# Sequence changes in a minibinder against ribosomal protein uS8

The target was small ribosomal subunit protein uS8.

Target sequence: MSVNDPIADMLTRIRNGIMAGHAMVAMPSSKIKVEIARILKEEGYIEDYEVAEEAENSARKVLRLKLKYVGERRQRKPVITGLERVSKPGRRIYTPKSEIPWVLSGMGIAILSTPKGVMTGQQARKLGVGGEILCKVW

Starting binder sequence: MNEEDKIYFRRAKADFEQIVKENKGLSKEEIAKKLRERALILKAILDNKKDKKEKERLKKIVEKVLDEVLKKLFQ

Predicted complex (target, then binder):
Amino acid sequence: MSVNDPIADMLTRIRNGIMAGHAMVAMPSSKIKVEIARILKEEGYIEDYEVAEEAENSARKVLRLKLKYVGERRQRKPVITGLERVSKPGRRIYTPKSEIPWVLSGMGIAILSTPKGVMTGQQARKLGVGGEILCKVW
Amino acid sequence: MNEEDKIYFRRAKADFEQIVKENKGLSKEEIAKKLRERALILKAILDNKKDKKEKERLKKIVEKVLDEVLKKLFQ
Repeated sequence: MSVNDPIADMLTRIRNGIMAGHAMVAMPSSKIKVEIARILKEEGYIEDYEVAEEAENSARKVLRLKLKYVGERRQRKPVITGLERVSKPGRRIYTPKSEIPWVLSGMGIAILSTPKGVMTGQQARKLGVGGEILCKVW
Repeated sequence: MNEEDKIYFRRAKADFEQIVKENKGLSKEEIAKKLRERALILKAILDNKKDKKEKERLKKIVEKVLDEVLKKLFQ
């Protein structure tokens, strides 16, 4: 808990793993990070995720994401093309249900924290809720 | 094609056209390679959808958009 913005840290670790071509990235687990990972998997941006104990009998848990690529070994391309932290501590960004943000090029997603849970902007629109825009992924 | 499919089509087309714009300095063949790579990425994203009919429908839209943009590129 030494990070002022755990979501920004999560996105940075994903970005660094992609840049390095790693199969997996790891980070300290938290409920919000697990919910973001769930959406990334459901929306097809990562292959999988898991939560495991950091060490035997440890109360600390590690979140691991299996990054997703397409193509052949050396020529493979990451499925995640970009990541943006939108809402930050001290500058929270909210969107009403009537204004769904579009991610660059129109094919990405926005991940929102809403009264009905963490979900995509499209899901929030369908449910008629607004929320805090956590990040954008494309 | 229903309204959601039309929206998906327009979003995908904007995505592919941005690739063409950003890569004007490359040969048409190199731009086509990048477009095909993006189509593979979009289809890989769709592979996680649980609704099989929706997945296949949207994959066909990706291919239709790709074909339209490629035809325009090689005009």

All structures and binding outcomes described here were computed by a model, and none was measured.

## Round 1: I41F

The I41F change ranked lower than the starting design, which remained the parent sequence. Ile41, in binder helix 2, had rested against target Val79, whereas phenylalanine met target Val70, Lys77 and Thr81. Binder Glu37 gained a salt bridge to target Lys77, and binder Asn48 a hydrogen bond to the target Ile46 backbone. These gains apparently did not offset losing the aliphatic fit against Val79.

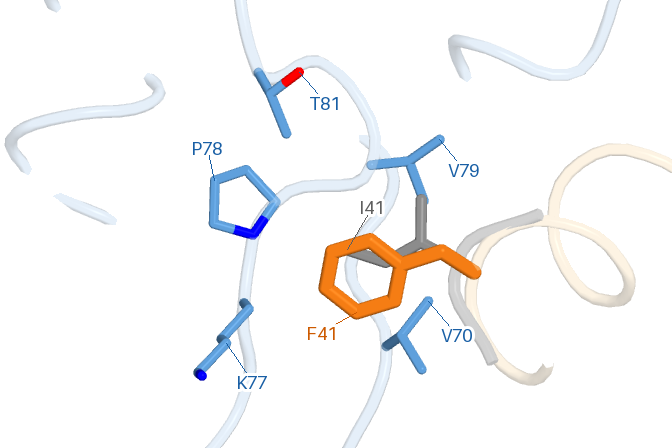
I41F is shown with the old side chain in gray, the new one in orange, and target residues including Val70, Lys77, Val79 and Thr81 in blue. Dashes in these pictures mark polar contacts in a single prediction; some don't hold up in repeat predictions, and the text doesn't count them.

## Round 2: A12G/I45N

A12G/I45N was predicted to weaken binding greatly. In helix 2, Ile45 had covered target Gly44, Tyr45 and Val79; asparagine kept only Tyr45 of these and hydrogen-bonded to the target Glu43 backbone. Position 12, in helix 1, only grazed target Met107 before and after. Lost nonpolar contact and a helix-destabilizing glycine could both have contributed, despite a new salt bridge from binder Lys49 to target Glu43.

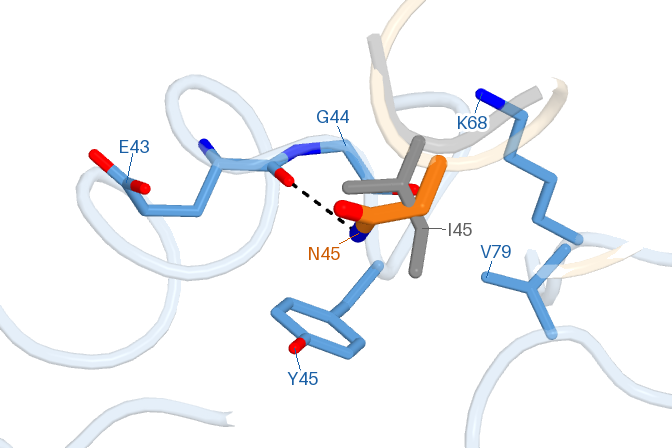
I45N is shown with target Glu43, Gly44, Tyr45 and Val79.

## Round 3: R11N/L58R

R11N/L58R was superior by the score and became the parent sequence. In helix 1, Arg11 had hydrogen-bonded to the backbone of target Gly106 and Gly108. The shorter asparagine bonded to the backbone of Ser105 in the same target loop and still touched Met107. Binder Leu40 also gained contact with target Val70. Position 58, in helix 3, had no stable target contact in either form, so Asn11 was the likelier contributor, although the changes were not separated.

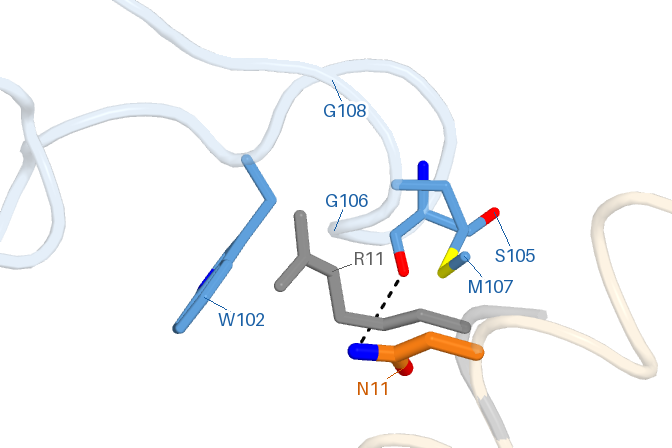
R11N is shown beside target Ser105, Gly106, Met107 and Gly108.

## Round 4: I41Y

I41Y ranked far lower than the parent sequence. The complex could not be modelled reliably, leaving it unclear what replaced the contact between binder Ile41 and target Val79. Together with round 1, the result suggested that this site accommodated aromatic rings poorly.

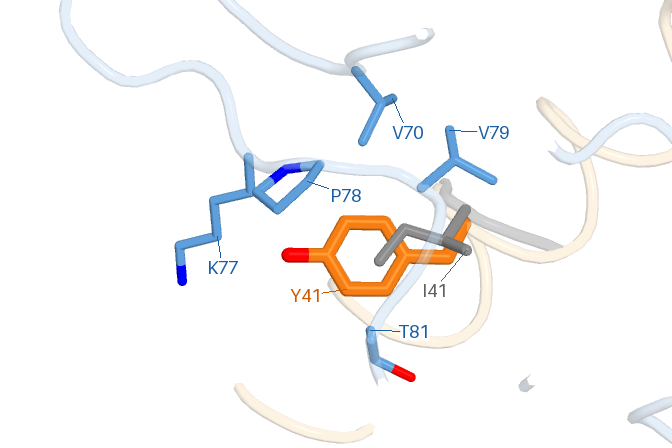
I41Y is shown with target Val70, Lys77, Val79 and Thr81.

## Round 5: E4I/I41V

The E4I/I41V pair was markedly inferior by the score. Valine still reached target Val79, but binder Leu40 lost target Val70. In helix 1, Glu4 had lightly touched target Lys126, while isoleucine found no consistent partner. Either a looser fit at position 41 or the removal of a negative charge near that lysine might have been responsible.

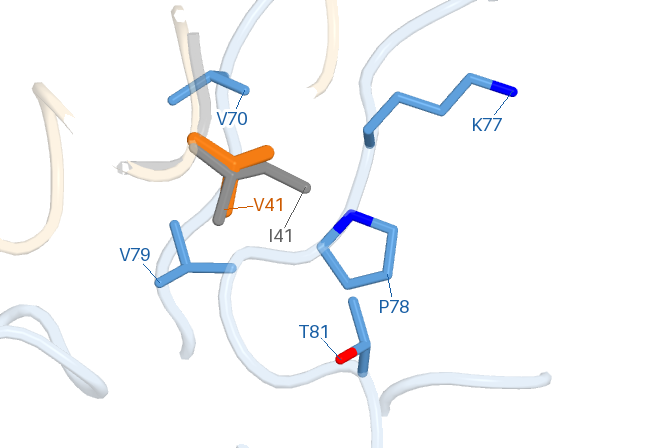
I41V is shown among target Val70, Pro78, Val79 and Thr81.

## Round 6: D15H

D15H was predicted to strengthen binding and was carried forward. Asp15, in helix 1, had contacted target Met107 alone, and histidine extended that contact to target Leu104, although binder Asn11 lost its own contact with Met107. A larger, mostly neutral ring probably suited these two nonpolar side chains better than a carboxylate did.

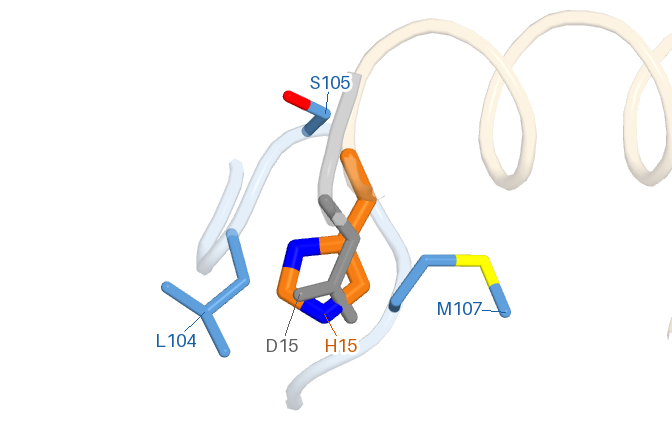
D15H is shown with target Leu104, Ser105 and Met107.

## Round 7: I45R

I45R ranked higher and entered the parent sequence. Arginine preserved the contacts that isoleucine had made with target Gly44, Tyr45 and Val79. It added a salt bridge to target Glu43 and hydrogen bonds to target Tyr45 and the backbones of Glu43 and Met107. Binder Asn48 also bonded to the target Ile46 backbone. Unlike asparagine in round 2, arginine appeared long enough to supply both a nonpolar stem and a well-placed polar tip.

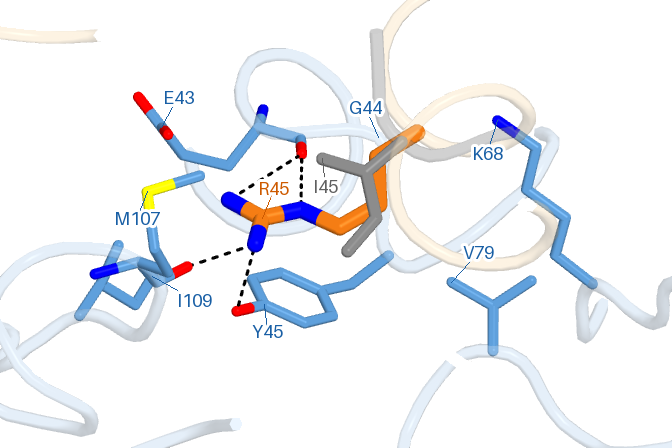
I45R is shown with target Glu43, Gly44, Tyr45, Val79 and Met107.

## Round 8: H15L

H15L ranked about level with the parent sequence, so histidine stayed. Leucine contacted the same target residues, Leu104 and Met107, and binder Asn11 regained contact with Met107. Covering this patch seemed to matter more than any chemistry specific to histidine.

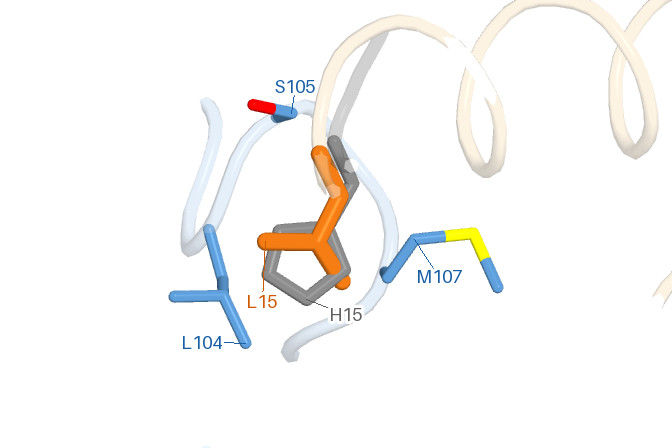
H15L is shown beside target Leu104, Ser105 and Met107.

## Round 9: A12V/I41F

Predicted binding weakened with A12V/I41F. Valine maintained the contact of binder Ala12 with target Met107. Phenylalanine again exchanged target Val79 for Val70, Lys77 and Thr81, and binder Ala44 lost target Val70. The resemblance to round 1 pointed toward Phe41, though a cost from Val12 could not be excluded.

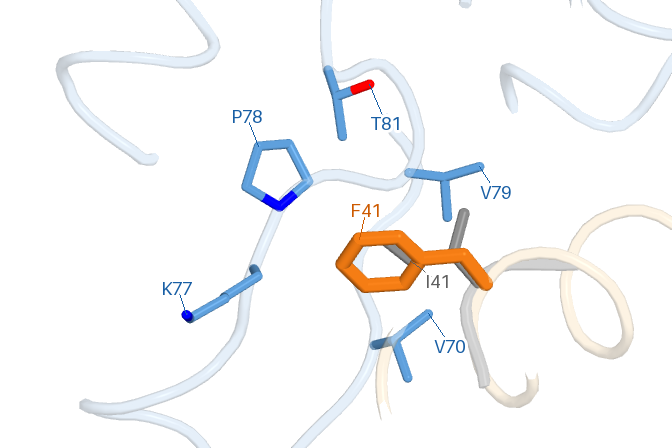
I41F is shown with target Val70, Lys77, Val79 and Thr81.

## Round 10: R38K

R38K was inferior by the score. At this helix 2 position, both side chains only brushed target Thr81 and Leu104. Elsewhere, binder Arg45 lost its salt bridge and hydrogen bond to target Glu43, and binder Ala44 lost target Val70. New hydrogen bonds ran from binder Asn11 and Arg45 to the backbones of target Ser105 and Val79, respectively. The cost of this charge-preserving change therefore appeared to be indirect.

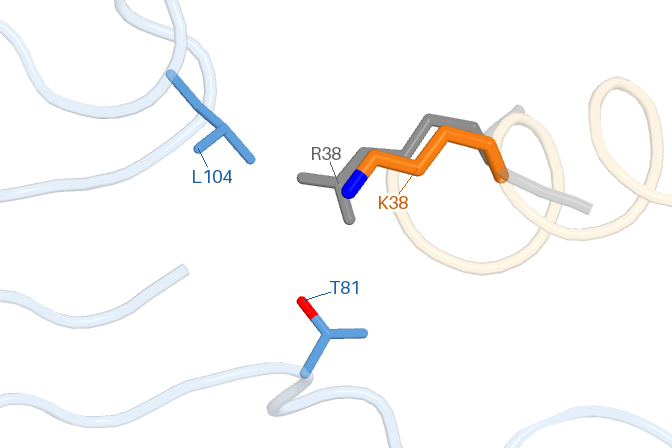
R38K is shown with target Thr81 and Leu104.

## Round 11: L42K/D47Q

L42K/D47Q ranked much lower than the parent sequence. Both helix 2 positions kept their partners: residue 42 lay against target Met107, and residue 47 only skimmed target Lys68. Binder Ala44 lost target Val70, while binder Asn11 gained Met107. Replacing leucine with a charged group beside methionine was a plausible cause, but neither change was tested alone.

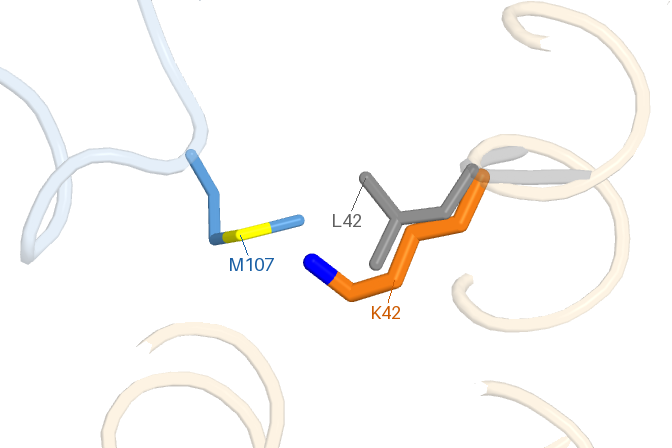
L42K is shown next to target Met107.

## Round 12: I7K

I7K left predicted binding essentially unchanged and was not retained. Neither isoleucine nor lysine made a lasting target contact from this helix 1 position, which probably explained the tolerance.

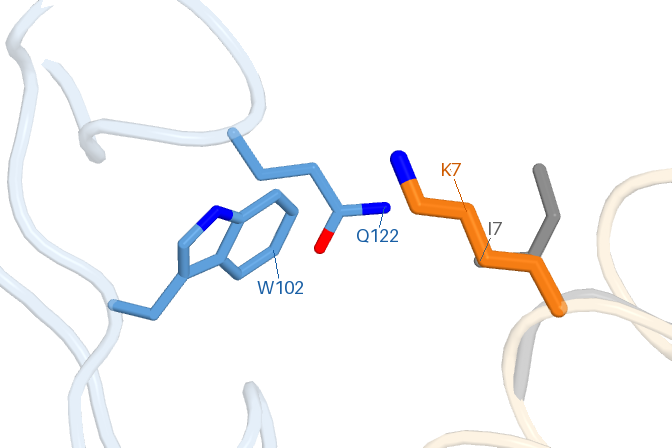
I7K is shown with target Trp102 and Gln122.

## Round 13: E37K

By the score, E37K was comparable to the parent sequence, which was kept. Glu37, in helix 2, had made marginal contact with target Lys77, and lysine lay against it more fully. The tolerance of a charge reversal suggested that charge pairing contributed little here.

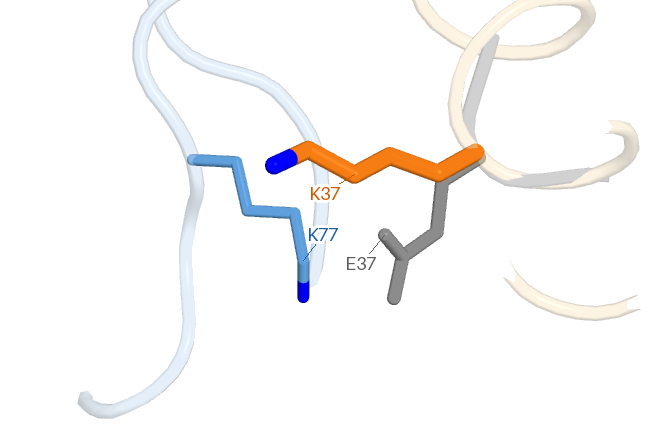
E37K is shown beside target Lys77.

## Round 14: K64E

K64E made no appreciable difference to the ranking and was not adopted. This helix 3 position lay away from the target with either side chain, consistent with its charge mattering little.

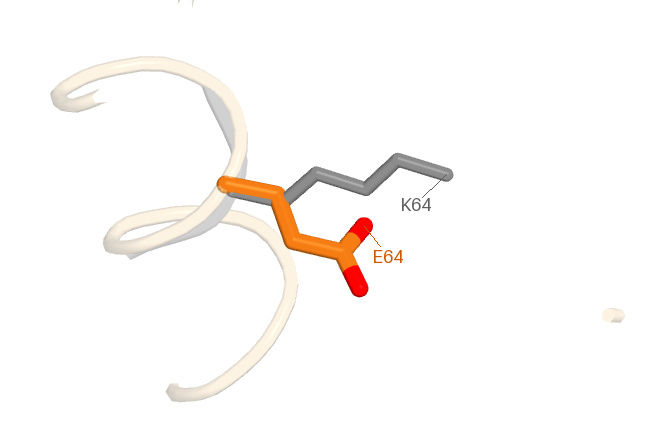
K64E is shown with no target residue near enough to be drawn.

## Round 15: R45K/D47Y

R45K/D47Y was predicted to weaken binding. Lysine retained the packing against target Gly44, Tyr45 and Val79 and the hydrogen bonds to Tyr45 and Met107, but lost both links to target Glu43. Binder Tyr47, like the aspartate before it, scarcely reached target Lys68. Arginine's broad guanidinium group probably bridged more partners than a single amine could, although the tyrosine may also have carried a cost.

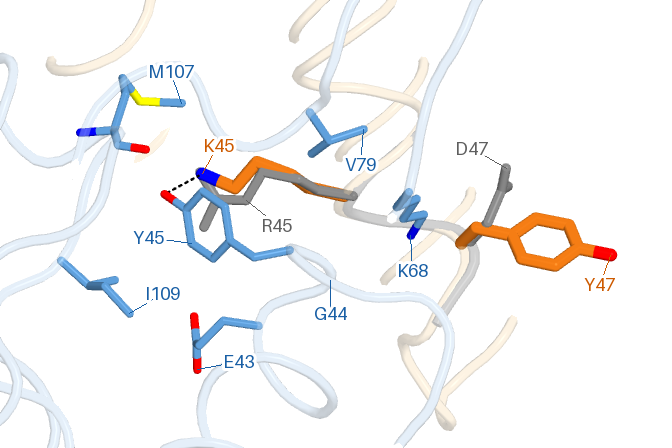
R45K/D47Y is shown with target Glu43, Tyr45, Lys68, Val79 and Met107.

## Round 16: E4Q/H15S

With E4Q/H15S, the design ranked lower. Glutamine gave up the salt bridge that Glu4 formed with target Lys126 in the parent sequence, and the small serine hardly reached target Leu104 and Met107. As in round 10, binder Arg45 lost target Glu43 and binder Ala44 lost target Val70, while other contacts formed at binder Asn11 and Arg45. The outcome could not be assigned to either change alone.

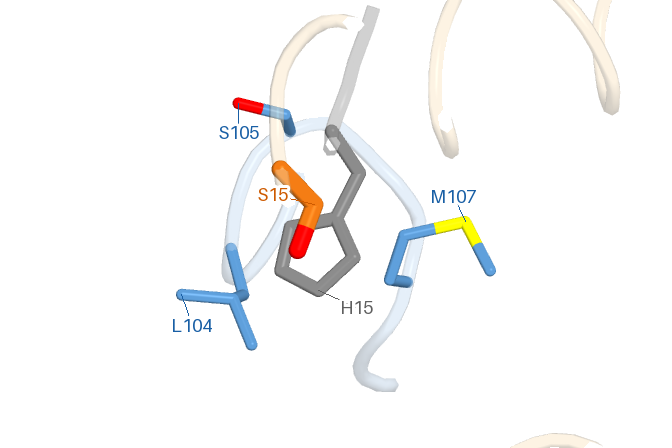
H15S is shown with target Leu104, Ser105 and Met107.

## Round 17: I7K/K64E

Combined as I7K/K64E, two earlier changes ranked about equal to the parent sequence and were again left out. Binder Lys7 now grazed target Trp102, and binder Glu64 stayed clear of the interface. Binder Ala44 lost target Val70, suggesting that this loss alone did not explain the lower rankings in earlier rounds.

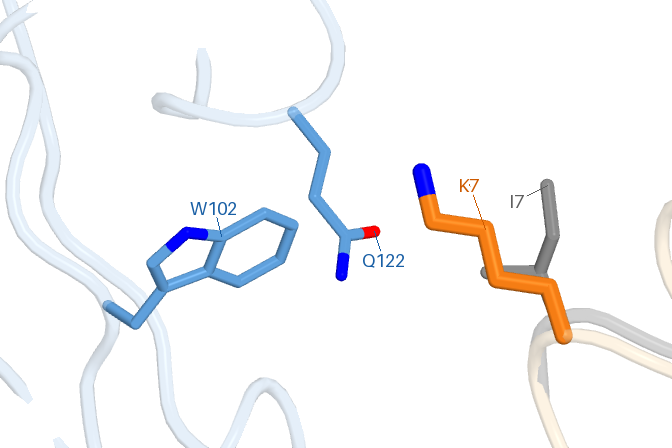
I7K is shown alongside target Trp102 and Gln122.

## Round 18: E37Q

E37Q was predicted to have little effect on binding, and the parent sequence stood. Glutamine made fuller contact with target Lys77 than glutamate had. Acidic, basic and neutral residues had thus performed alike at binder position 37.

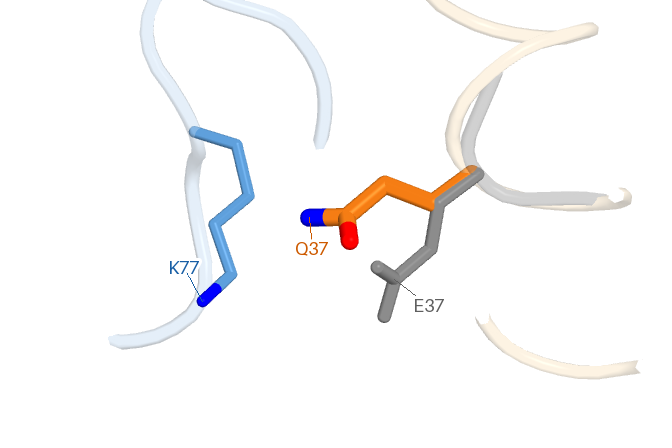
E37Q is shown next to target Lys77.

## Round 19: L42A/R45V

L42A/R45V proved inferior by the score. Alanine kept only a trace of the contact between binder Leu42 and target Met107. Valine touched only target Tyr45, losing arginine's salt bridge, its hydrogen bonds and its contacts with target Gly44 and Val79. Both side chains were probably too short for their sites, and a new contact between binder Asn11 and target Gly106 did not compensate.

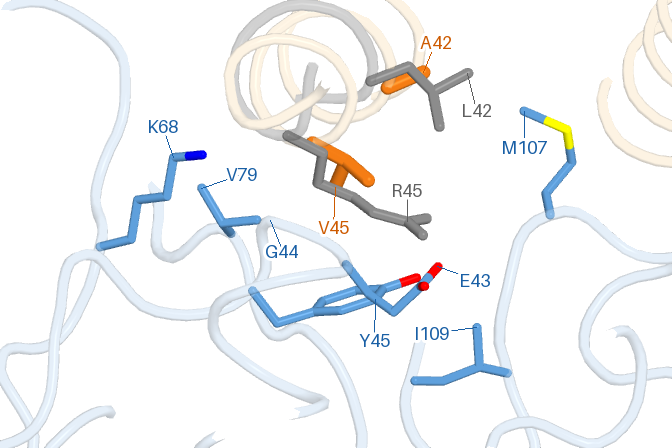
L42A/R45V is shown with target Glu43, Gly44, Tyr45, Val79 and Met107.

## Final design: R11N/D15H/I45R/L58R

The best design combined the changes from rounds 3, 6 and 7. It ranked far higher than the starting design, and its interface was predicted with confidence.

Final binder sequence: MNEEDKIYFRNAKAHFEQIVKENKGLSKEEIAKKLRERALILKARLDNKKDKKEKERRKKIVEKVLDEVLKKLFQ

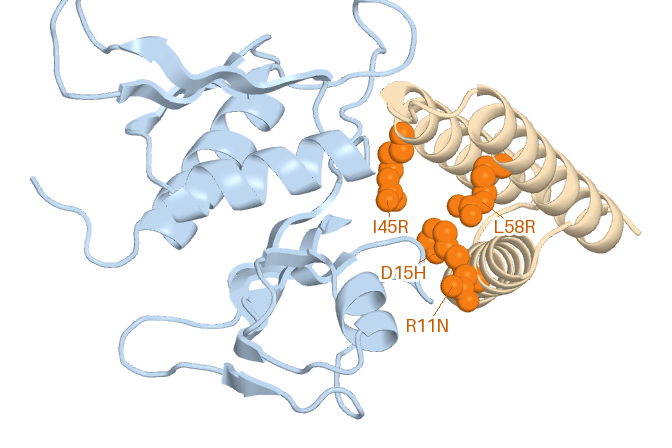
The whole final complex is shown with the target in pale blue, the binder in pale orange, and side chains that differ from the start as orange spheres.

## What the predictions favored

The predictions favored a binder that surrounded target Met107 with uncharged side chains, here Tyr8, Ala12 and His15 from helix 1 and Leu42 from helix 2. Position 15 did best with a residue large enough to reach target Leu104 as well, either histidine or leucine. Binder Asn11 lay against target Ser105 and binder Glu4 paired with target Lys126, though neither position was varied alone.

Along helix 2, the preferred residues were isoleucine at 41, against target Val79, and arginine at 45, which combined nonpolar contact with hydrogen bonds and a salt bridge to target Glu43. Arginine also outranked lysine at 38. Binder Leu40, Ala44 and Asn48 were never varied, but between them covered target Val70 and hydrogen-bonded to target Lys68 and the backbones of Lys41 and Ile46.

The predictions disfavored aromatic residues at binder position 41. On the less certain evidence of paired changes, they also disfavored valine at 41, lysine or alanine at 42, serine at 15, and asparagine, valine or lysine at 45. Binder positions 7, 37 and 64 tolerated changes of charge but offered no predicted gain.